# Design review: a minibinder for an Ekhidna N-acetyltransferase

The target is a RimJ/RimL family protein N-acetyltransferase from Ekhidna, possibly a single domain of it.

Target sequence: MKKFYIPLSDDLITLLPMTKEHVLEMRKLSGDADVWTWYTEDLTSPDALQDWMMKRFEESQRGEKMTYAVQLNETGGIIGSSSYGHIDWEEKGIEIGWTWLGKKYIGSGINKHMKFLMLHHAFETMEIERLELRTDELNTRSRKAMEKIGAKHDGTLRNHRSTQGRKRRNTVVYSIIKSEWPEIKTTIFKEF

Starting binder sequence: KKKLTEEEREKIIRMIIINIFQIKTVLEMFKNNGDLSEEEKQILIEFIIKKIKRIEELLKKLQ

Here is the predicted structure of the unmutated complex.
Amino acid sequence: MKKFYIPLSDDLITLLPMTKEHVLEMRKLSGDADVWTWYTEDLTSPDALQDWMMKRFEESQRGEKMTYAVQLNETGGIIGSSSYGHIDWEEKGIEIGWTWLGKKYIGSGINKHMKFLMLHHAFETMEIERLELRTDELNTRSRKAMEKIGAKHDGTLRNHRSTQGRKRRNTVVYSIIKSEWPEIKTTIFKEF
Amino acid sequence: KKKLTEEEREKIIRMIIINIFQIKTVLEMFKNNGDLSEEEKQILIEFIIKKIKRIEELLKKLQ
Repeated sequence: MKKFYIPLSDDLITLLPMTKEHVLEMRKLSGDADVWTWYTEDLTSPDALQDWMMKRFEESQRGEKMTYAVQLNETGGIIGSSSYGHIDWEEKGIEIGWTWLGKKYIGSGINKHMKFLMLHHAFETMEIERLELRTDELNTRSRKAMEKIGAKHDGTLRNHRSTQGRKRRNTVVYSIIKSEWPEIKTTIFKEF
Repeated sequence: KKKLTEEEREKIIRMIIINIFQIKTVLEMFKNNGDLSEEEKQILIEFIIKKIKRIEELLKKLQ
């Protein structure tokens, strides 16, 4: 069941359920290798981006993920992507991840808008009990960003997976639980 | 009334078109998914209403 795979929006961005047509705009940004430094796949080639899009689209059609294209409201441009995945409706668990932004949007504050929209939807609409965020242990920027939004470190998965076809990574797991969301919303996200 | 530059007018029109396209996206979901829950319908309607209000604000800037 693909419950709650619906657009999310604030004044800055709109998260749209990803379509095959969104890939054309994504190609404008995906050729910059700096975008993929910490991503598990290198999507610099058009073929890699197309394969990624088809996989995510099909996963979303099956209800295994909810992949969003990130649209900037001012320009209409598609500037990145983020997804819900590892969805467990019975235990009310979910992960936010598979996130990338075009290089010029990294560090611009857009990620915080994306996180607010997705956290708000997860806890207040989908009634999630536990939300996970994962990243490479060595990705200091991402770890700090997760801590800044109130996520707590749960552990490290040693030798967890391959990255870009070769080097294995340790994956750190952070979480936010339902009881924590009201305080996070009213403090960390108080301007939202 | 304050005169808009050509660039400002073009930007406002572009923003209106973007909001219209976002509304179209949600309307396609109503058309294509007959099993929307009442809660899902309400959220989508509120999305559309917010975008209509934004379009109204932008239209006033063209006056």

All structures and binding outcomes here are computed predictions, not measurements.

## 1. I18R

In terms of predicted binding, I18R is a large step backward from the starting design, which remains the reference. I18, in the binder's first helix, rests against the target's loop residues T75 and G76. With arginine there, the model cannot place the binder reliably. Glycine has no side chain, so a neighbor can lie close to the backbone, and a long, charged residue is probably hard to fit into such a spot.

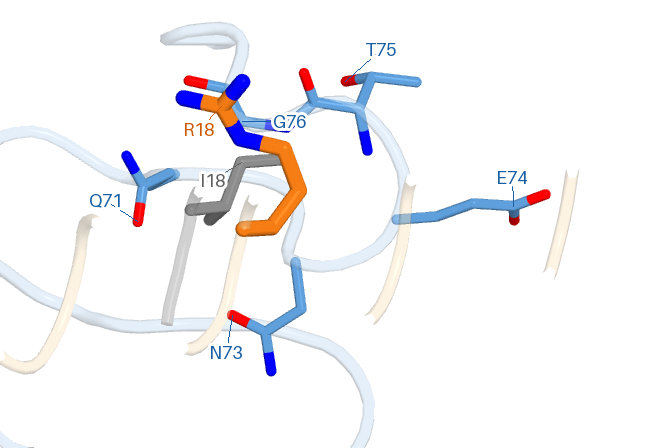
I18R beside target residues Q71, N73, E74, T75 and G76, with the old side chain in gray, the new one in orange and the target's residues in blue. Here and below, any dashes link polar atoms that lie close in one sampled model; the text counts only contacts that most of the models share.

## 2. E39L

The E39L variant is predicted to bind more strongly than the reference. E39, in the binder's second helix, lies against the target's F4, whereas L39 meets T125 on a target helix. An aromatic ring offers a carboxylate little, and leucine can cover the threonine's methyl group without bringing a charge to the interface, which may account for the gain. E39L is carried forward into the new reference.

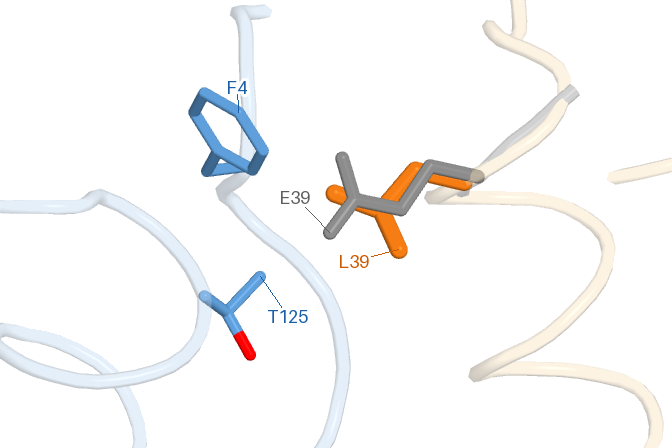
E39L with target residues F4 and T125.

## 3. M15Q+M29W+L36K+F47Y

In the M15Q+M29W+L36K+F47Y variant, predicted recognition of the target is far poorer. In the reference, the binder's M15 touches target E74, and its M29 covers target M1, I6 and P7. L36, in the binder's loop, also reaches M1, while F47 in the second helix lies over target P7, S9 and T14.

The candidate has no dependable bound arrangement. Its edits make nonpolar side chains bulkier or more polar, and any of them could upset the fit, so none can be singled out from this result. The reference stands.

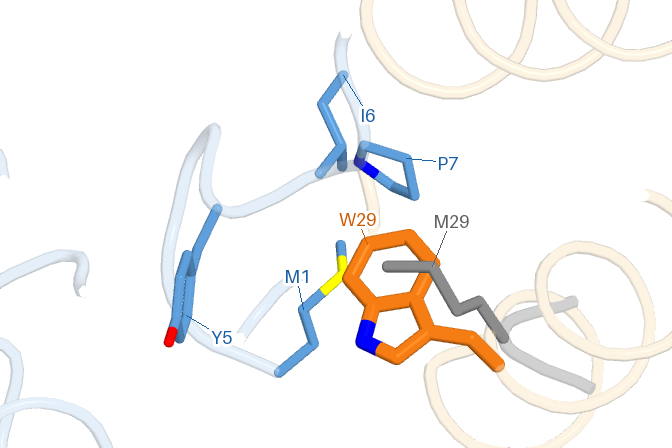
M29W near target residues M1, Y5, I6 and P7, with the variant superimposed on the earlier design's pose.

## 4. K11H+Q22H+N33V+L36Y

For modeled binding, K11H+Q22H+N33V+L36Y is a step backward from the reference. In the first helix, H11 still touches target E74 but lacks the salt bridge that K11 makes, as expected of a shorter, mostly neutral side chain. The binder's Q22 hydrogen-bonds to target T14, Q71 and N73. H22 stays against T14 but keeps only the bond to Q71.

In the binder's loop, N33 and L36 both contact target M1. V33 finds no lasting partner, and Y36 only grazes target I6. The decline could come from any of these losses, and the edits are dropped.

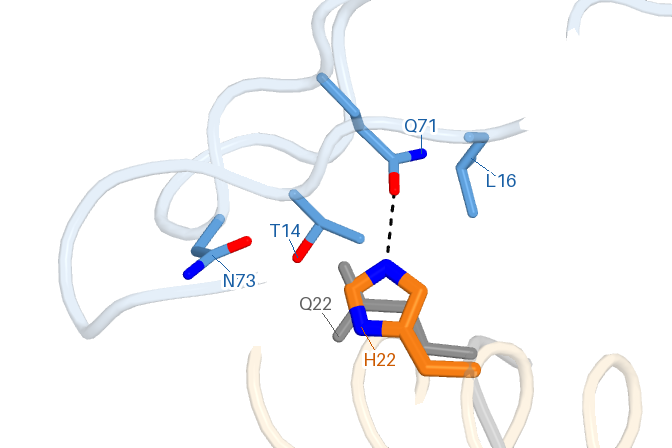
Q22H among target residues T14, L16, Q71 and N73.

## 5. E40V+K51Q

The E40V+K51Q variant is expected to bind much more weakly than the reference. Both positions are in the second helix. E40 lies against target F4 and hydrogen-bonds to its backbone. V40 touches target F4 and I6, but its side chain cannot make that bond. K51 hydrogen-bonds to target S9 and T14, while the shorter, uncharged Q51 holds no persistent contact.

The binder also shifts on the target. Its K11 loses the contact and salt bridge with E74, and its I18 leaves T75. New contacts form from binder M15, Q22 and L36 to target T75, L16 and K3, respectively, but do not compensate. The lost hydrogen bonds may help hold the helices in register, though their separate effects are unknown. Neither edit is kept.

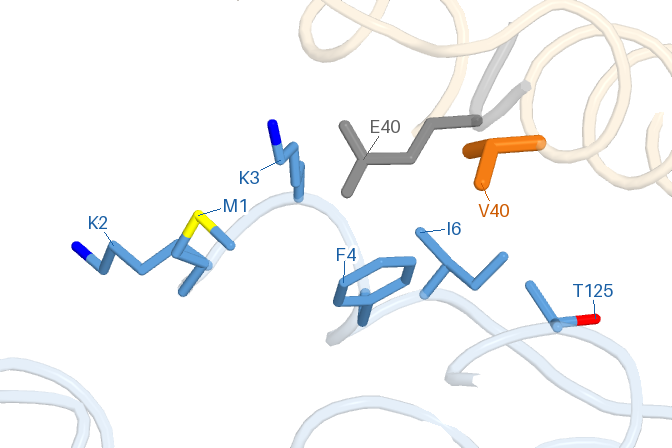
E40V with target residues M1, K2, K3, F4, I6 and T125.

## 6. F47Y

With F47Y alone, recognition of the target is predicted to be far poorer. The binder's F47 sits against target P7, S9 and T14, and the tyrosine version yields no trustworthy complex. The only addition is a hydroxyl at the ring's tip, which suggests that the site lacks either room for it or a suitably placed hydrogen-bond partner. This edit could by itself explain the result for candidate 3, although that does not clear the other edits there. F47 stays.

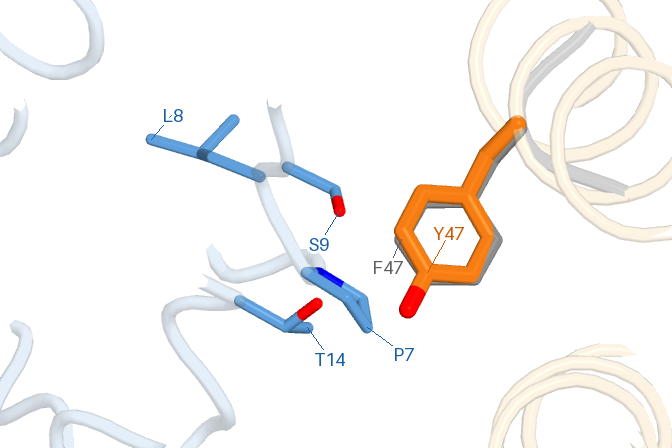
F47Y near target residues P7, L8, S9 and T14, with the variant overlaid on the earlier design's pose.

## 7. Q22N

In terms of computed binding, Q22N is neither a gain nor a loss relative to the reference. Asparagine keeps the amide on a side chain one carbon shorter. N22 retains the hydrogen bond to target Q71 but gives up the contacts with T14 and N73, and the binder's K51 loses its bond to target S9. The contacts do not explain why these losses cost so little, though an amide that reaches Q71 may be enough. The reference keeps Q22.

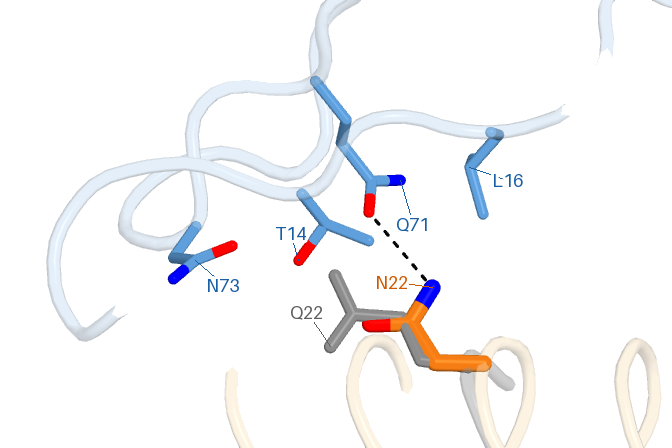
Q22N among target residues T14, L16, Q71 and N73.

## 8. L44A+K51V

The L44A+K51V variant is predicted to bind far more weakly than the reference. In the second helix, L44 supplies nonpolar contact with target I6, and K51 bonds to target S9 and T14. Alanine removes most of the leucine's bulk, valine has no polar tip, and the model finds no convincing placement for the binder.

Both candidates that replace K51 fare badly, which points to a role for the lysine, but each carries a second edit that could be responsible. The reference is unchanged.

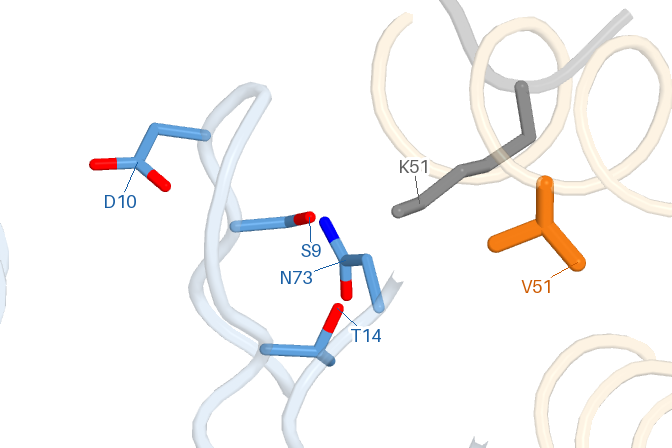
K51V with target residues S9, D10, T14 and N73.

## 9. N33K

In the N33K variant, predicted recognition of the target is intact, about level with the reference. This binder loop position trades its contact with target M1 for a hydrogen bond to the backbone of target Y5. A flexible lysine bonding at the edge of the interface probably gains about as much as the old contact supplied. The edit is not carried forward.

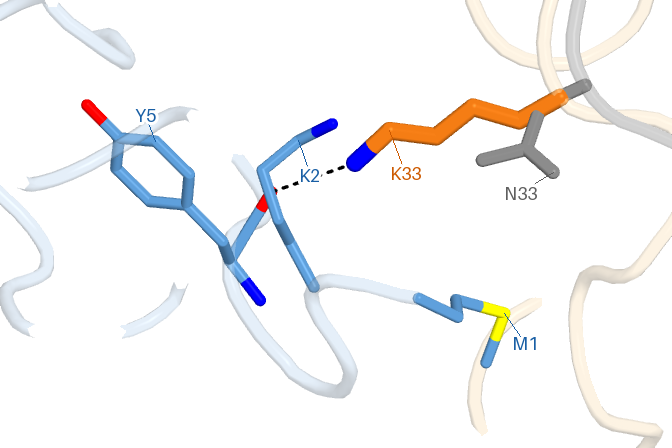
N33K with target residues M1, K2 and Y5.

## 10. N33Y

As far as predicted binding goes, N33Y is a setback relative to the reference. Y33 loses the asparagine's contact with target M1 and, unlike lysine, picks up nothing stable in exchange. V33 in candidate 4 is similarly detached. The position seems to suit a flexible or small polar side chain that can stay in touch with the target's N-terminal segment. N33 is retained.

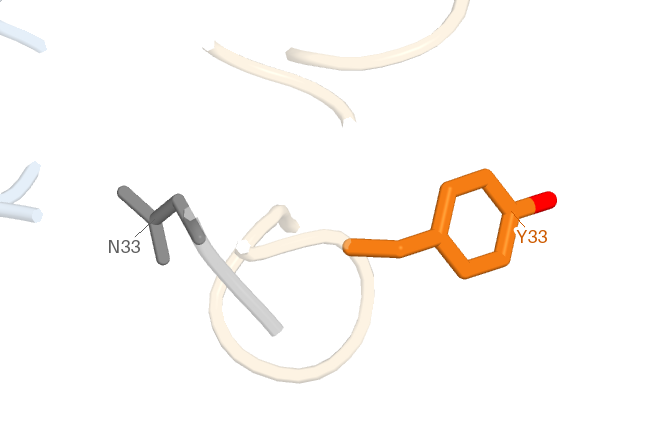
N33Y with the old binder superimposed on the new pose, where no target residue is near enough to be drawn.

## 11. I18V+I43L

The I18V+I43L variant is expected to bind more strongly than the reference. In the first helix, the smaller V18 keeps target G76 and touches N73 in place of T75. In the second, I43 contacts target I6 and T125, whereas L43 contacts only I6. The binder's L39 also leaves T125, and its E40 no longer lies against the target's F4 side chain.

Since contacts are mostly lost, they do not readily explain the gain. These modest changes of nonpolar shape may let the helices seat more comfortably, and a compact residue at binder position 18 fits the result with arginine. Target T125 appears dispensable. Both edits enter the reference, with the credit undivided.

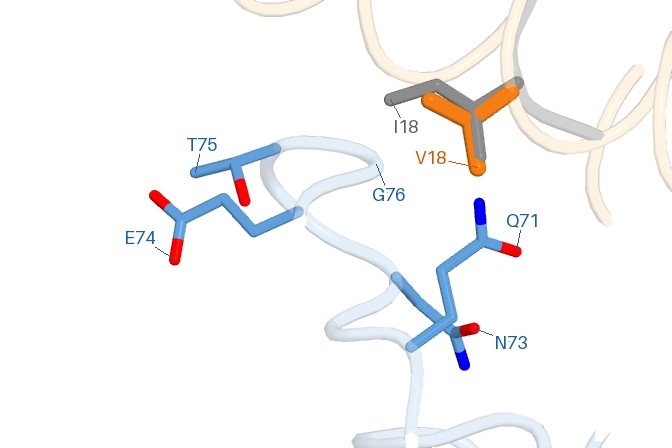
I18V beside target residues Q71, N73, E74, T75 and G76.

## 12. Q22T

In the Q22T variant, modeled recognition of the target is far poorer. The glutamine's hydrogen bonds to target T14, Q71 and N73 disappear, and T22 merely brushes T14, L16 and Q71. The binder's V18 loses target N73 and its K51 loses the bond to S9, while its F47 gains contact with target L8.

Asparagine is tolerated here on an earlier reference and still bonds to Q71, so threonine is probably too short to do that job. Its branching near the backbone also suits a helix less well. H22 reaches Q71 too, but the accompanying edits obscure its effect. Q22 stays.

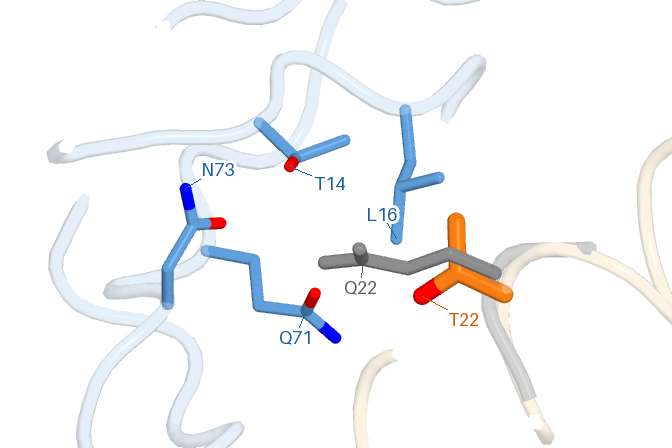
Q22T among target residues T14, L16, Q71 and N73.

## 13. N19R+T25V+E28D+K61E

In terms of predicted binding, N19R+T25V+E28D+K61E is an improvement over the reference. In the first helix, N19 has no regular partner, but the longer R19 hydrogen-bonds to the backbone of target N73. T25 only skims L16 on a target strand. V25, with a methyl in place of the hydroxyl, settles against that leucine.

Binder positions 28 and 61 make no sustained target contact before or after. Elsewhere, the binder's V26 gains contact with target P7, and its K50 loses a bond to the backbone of target S9. R19 and V25 are the likeliest contributors, but neither is tested alone. All four edits are carried into the reference.

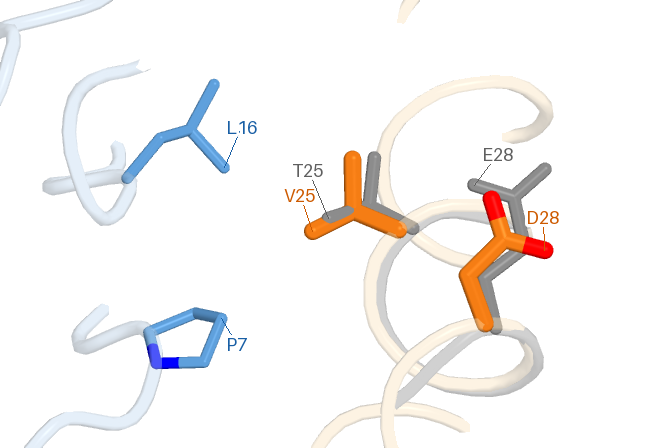
T25V and E28D with target residues P7 and L16.

## 14. R14A+Q22F+V26I+L36M

The R14A+Q22F+V26I+L36M variant is expected to show much weaker binding than the reference. In the reference, the binder's R14 touches target T75, Q22 bonds to target T14, Q71 and N73, and V26 meets target P7. The binder's L36 has no consistent contact at this stage.

No credible docked structure emerges. Q22F is a natural suspect because it puts a large ring with no hydrogen-bonding groups into a polar site. Trimming R14 or enlarging V26 could also matter. None of the edits is kept.

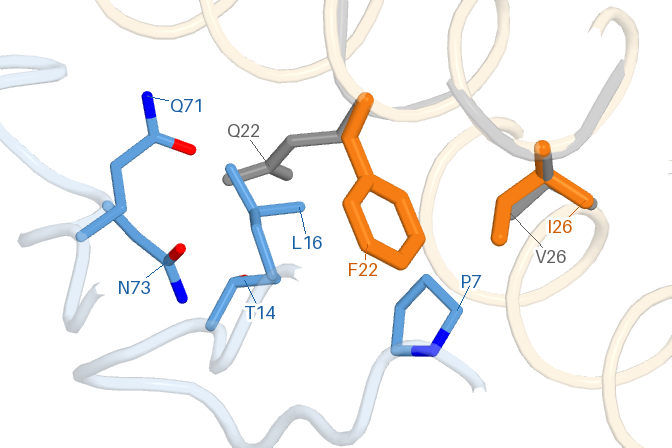
Q22F and V26I near target residues P7, T14, L16, Q71 and N73, with the variant placed on the earlier design's pose.

## 15. E40A+F47M

In the E40A+F47M variant, computed recognition of the target is poorer. A40 touches target I6 but lacks the glutamate's contact and backbone hydrogen bond with F4. M47 keeps target P7 and S9 and adds L8, but loses T14. The binder's L39 regains target T125, while its V26 loses P7.

The complex survives with methionine at binder position 47, unlike with tyrosine, which is consistent with a preference for a nonpolar side chain. Either the missing ring or the missing backbone bond could cause the decline. The reference stands.

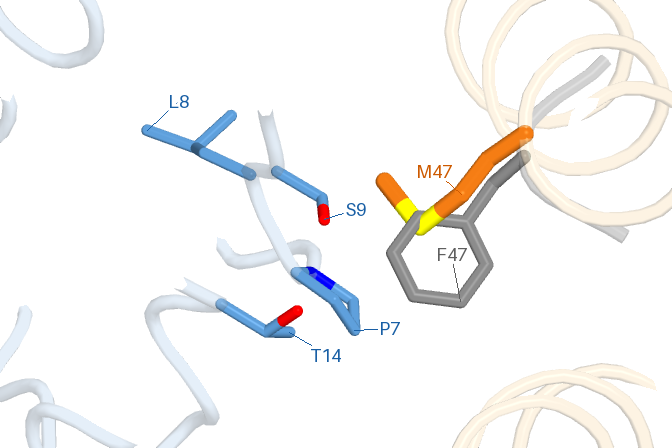
F47M with target residues P7, L8, S9 and T14.

## The resulting design and what the target wants

The best design is candidate 13, which carries I18V+N19R+T25V+E28D+E39L+I43L+K61E. It is predicted to bind far better than the starting design, and its interface is modeled with confidence.

Final binder sequence: KKKLTEEEREKIIRMIIVRIFQIKVVLDMFKNNGDLSELEKQLLIEFIIKKIKRIEELLKELQ

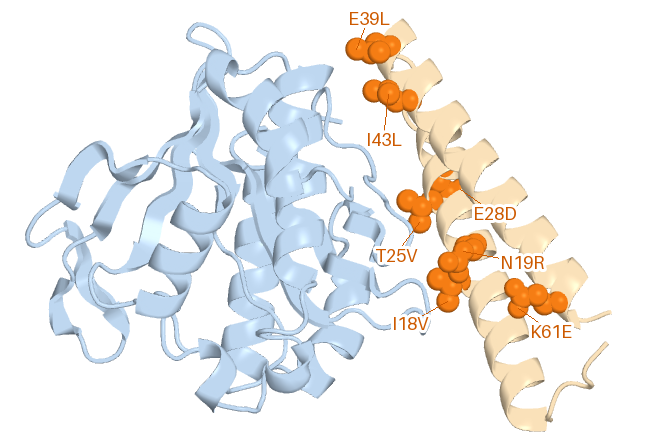
The whole final complex, with the target in pale blue, the binder in pale orange and side chains that differ from the start as orange spheres.

The predictions favor nonpolar cover for the target's I6, P7 and L16, supplied by the binder's V25, V26, M29, L43, L44 and F47. Phenylalanine is the best-supported choice at binder position 47, and leucine is preferred to glutamate at 39, even though L39 has no final target contact.

Along the target's stretch from N73 to G76, they favor a compact nonpolar residue at binder position 18 and an amide at 22 that reaches target Q71. The binder's K11 pairs with target E74, M15 and R14 touch E74 and T75 respectively, and R19 bonds to the N73 backbone. On the second helix, E40 bonds to the target's F4 backbone and K51 to its S9 and T14. These polar partners look worth keeping, although the evidence for K11, R14, R19, E40 and K51 comes only from combined edits.

The clearest things to avoid in the binder are arginine at 18, threonine at 22 and tyrosine at 47, each predicted to be very costly alone, along with tyrosine at 33, which costs less.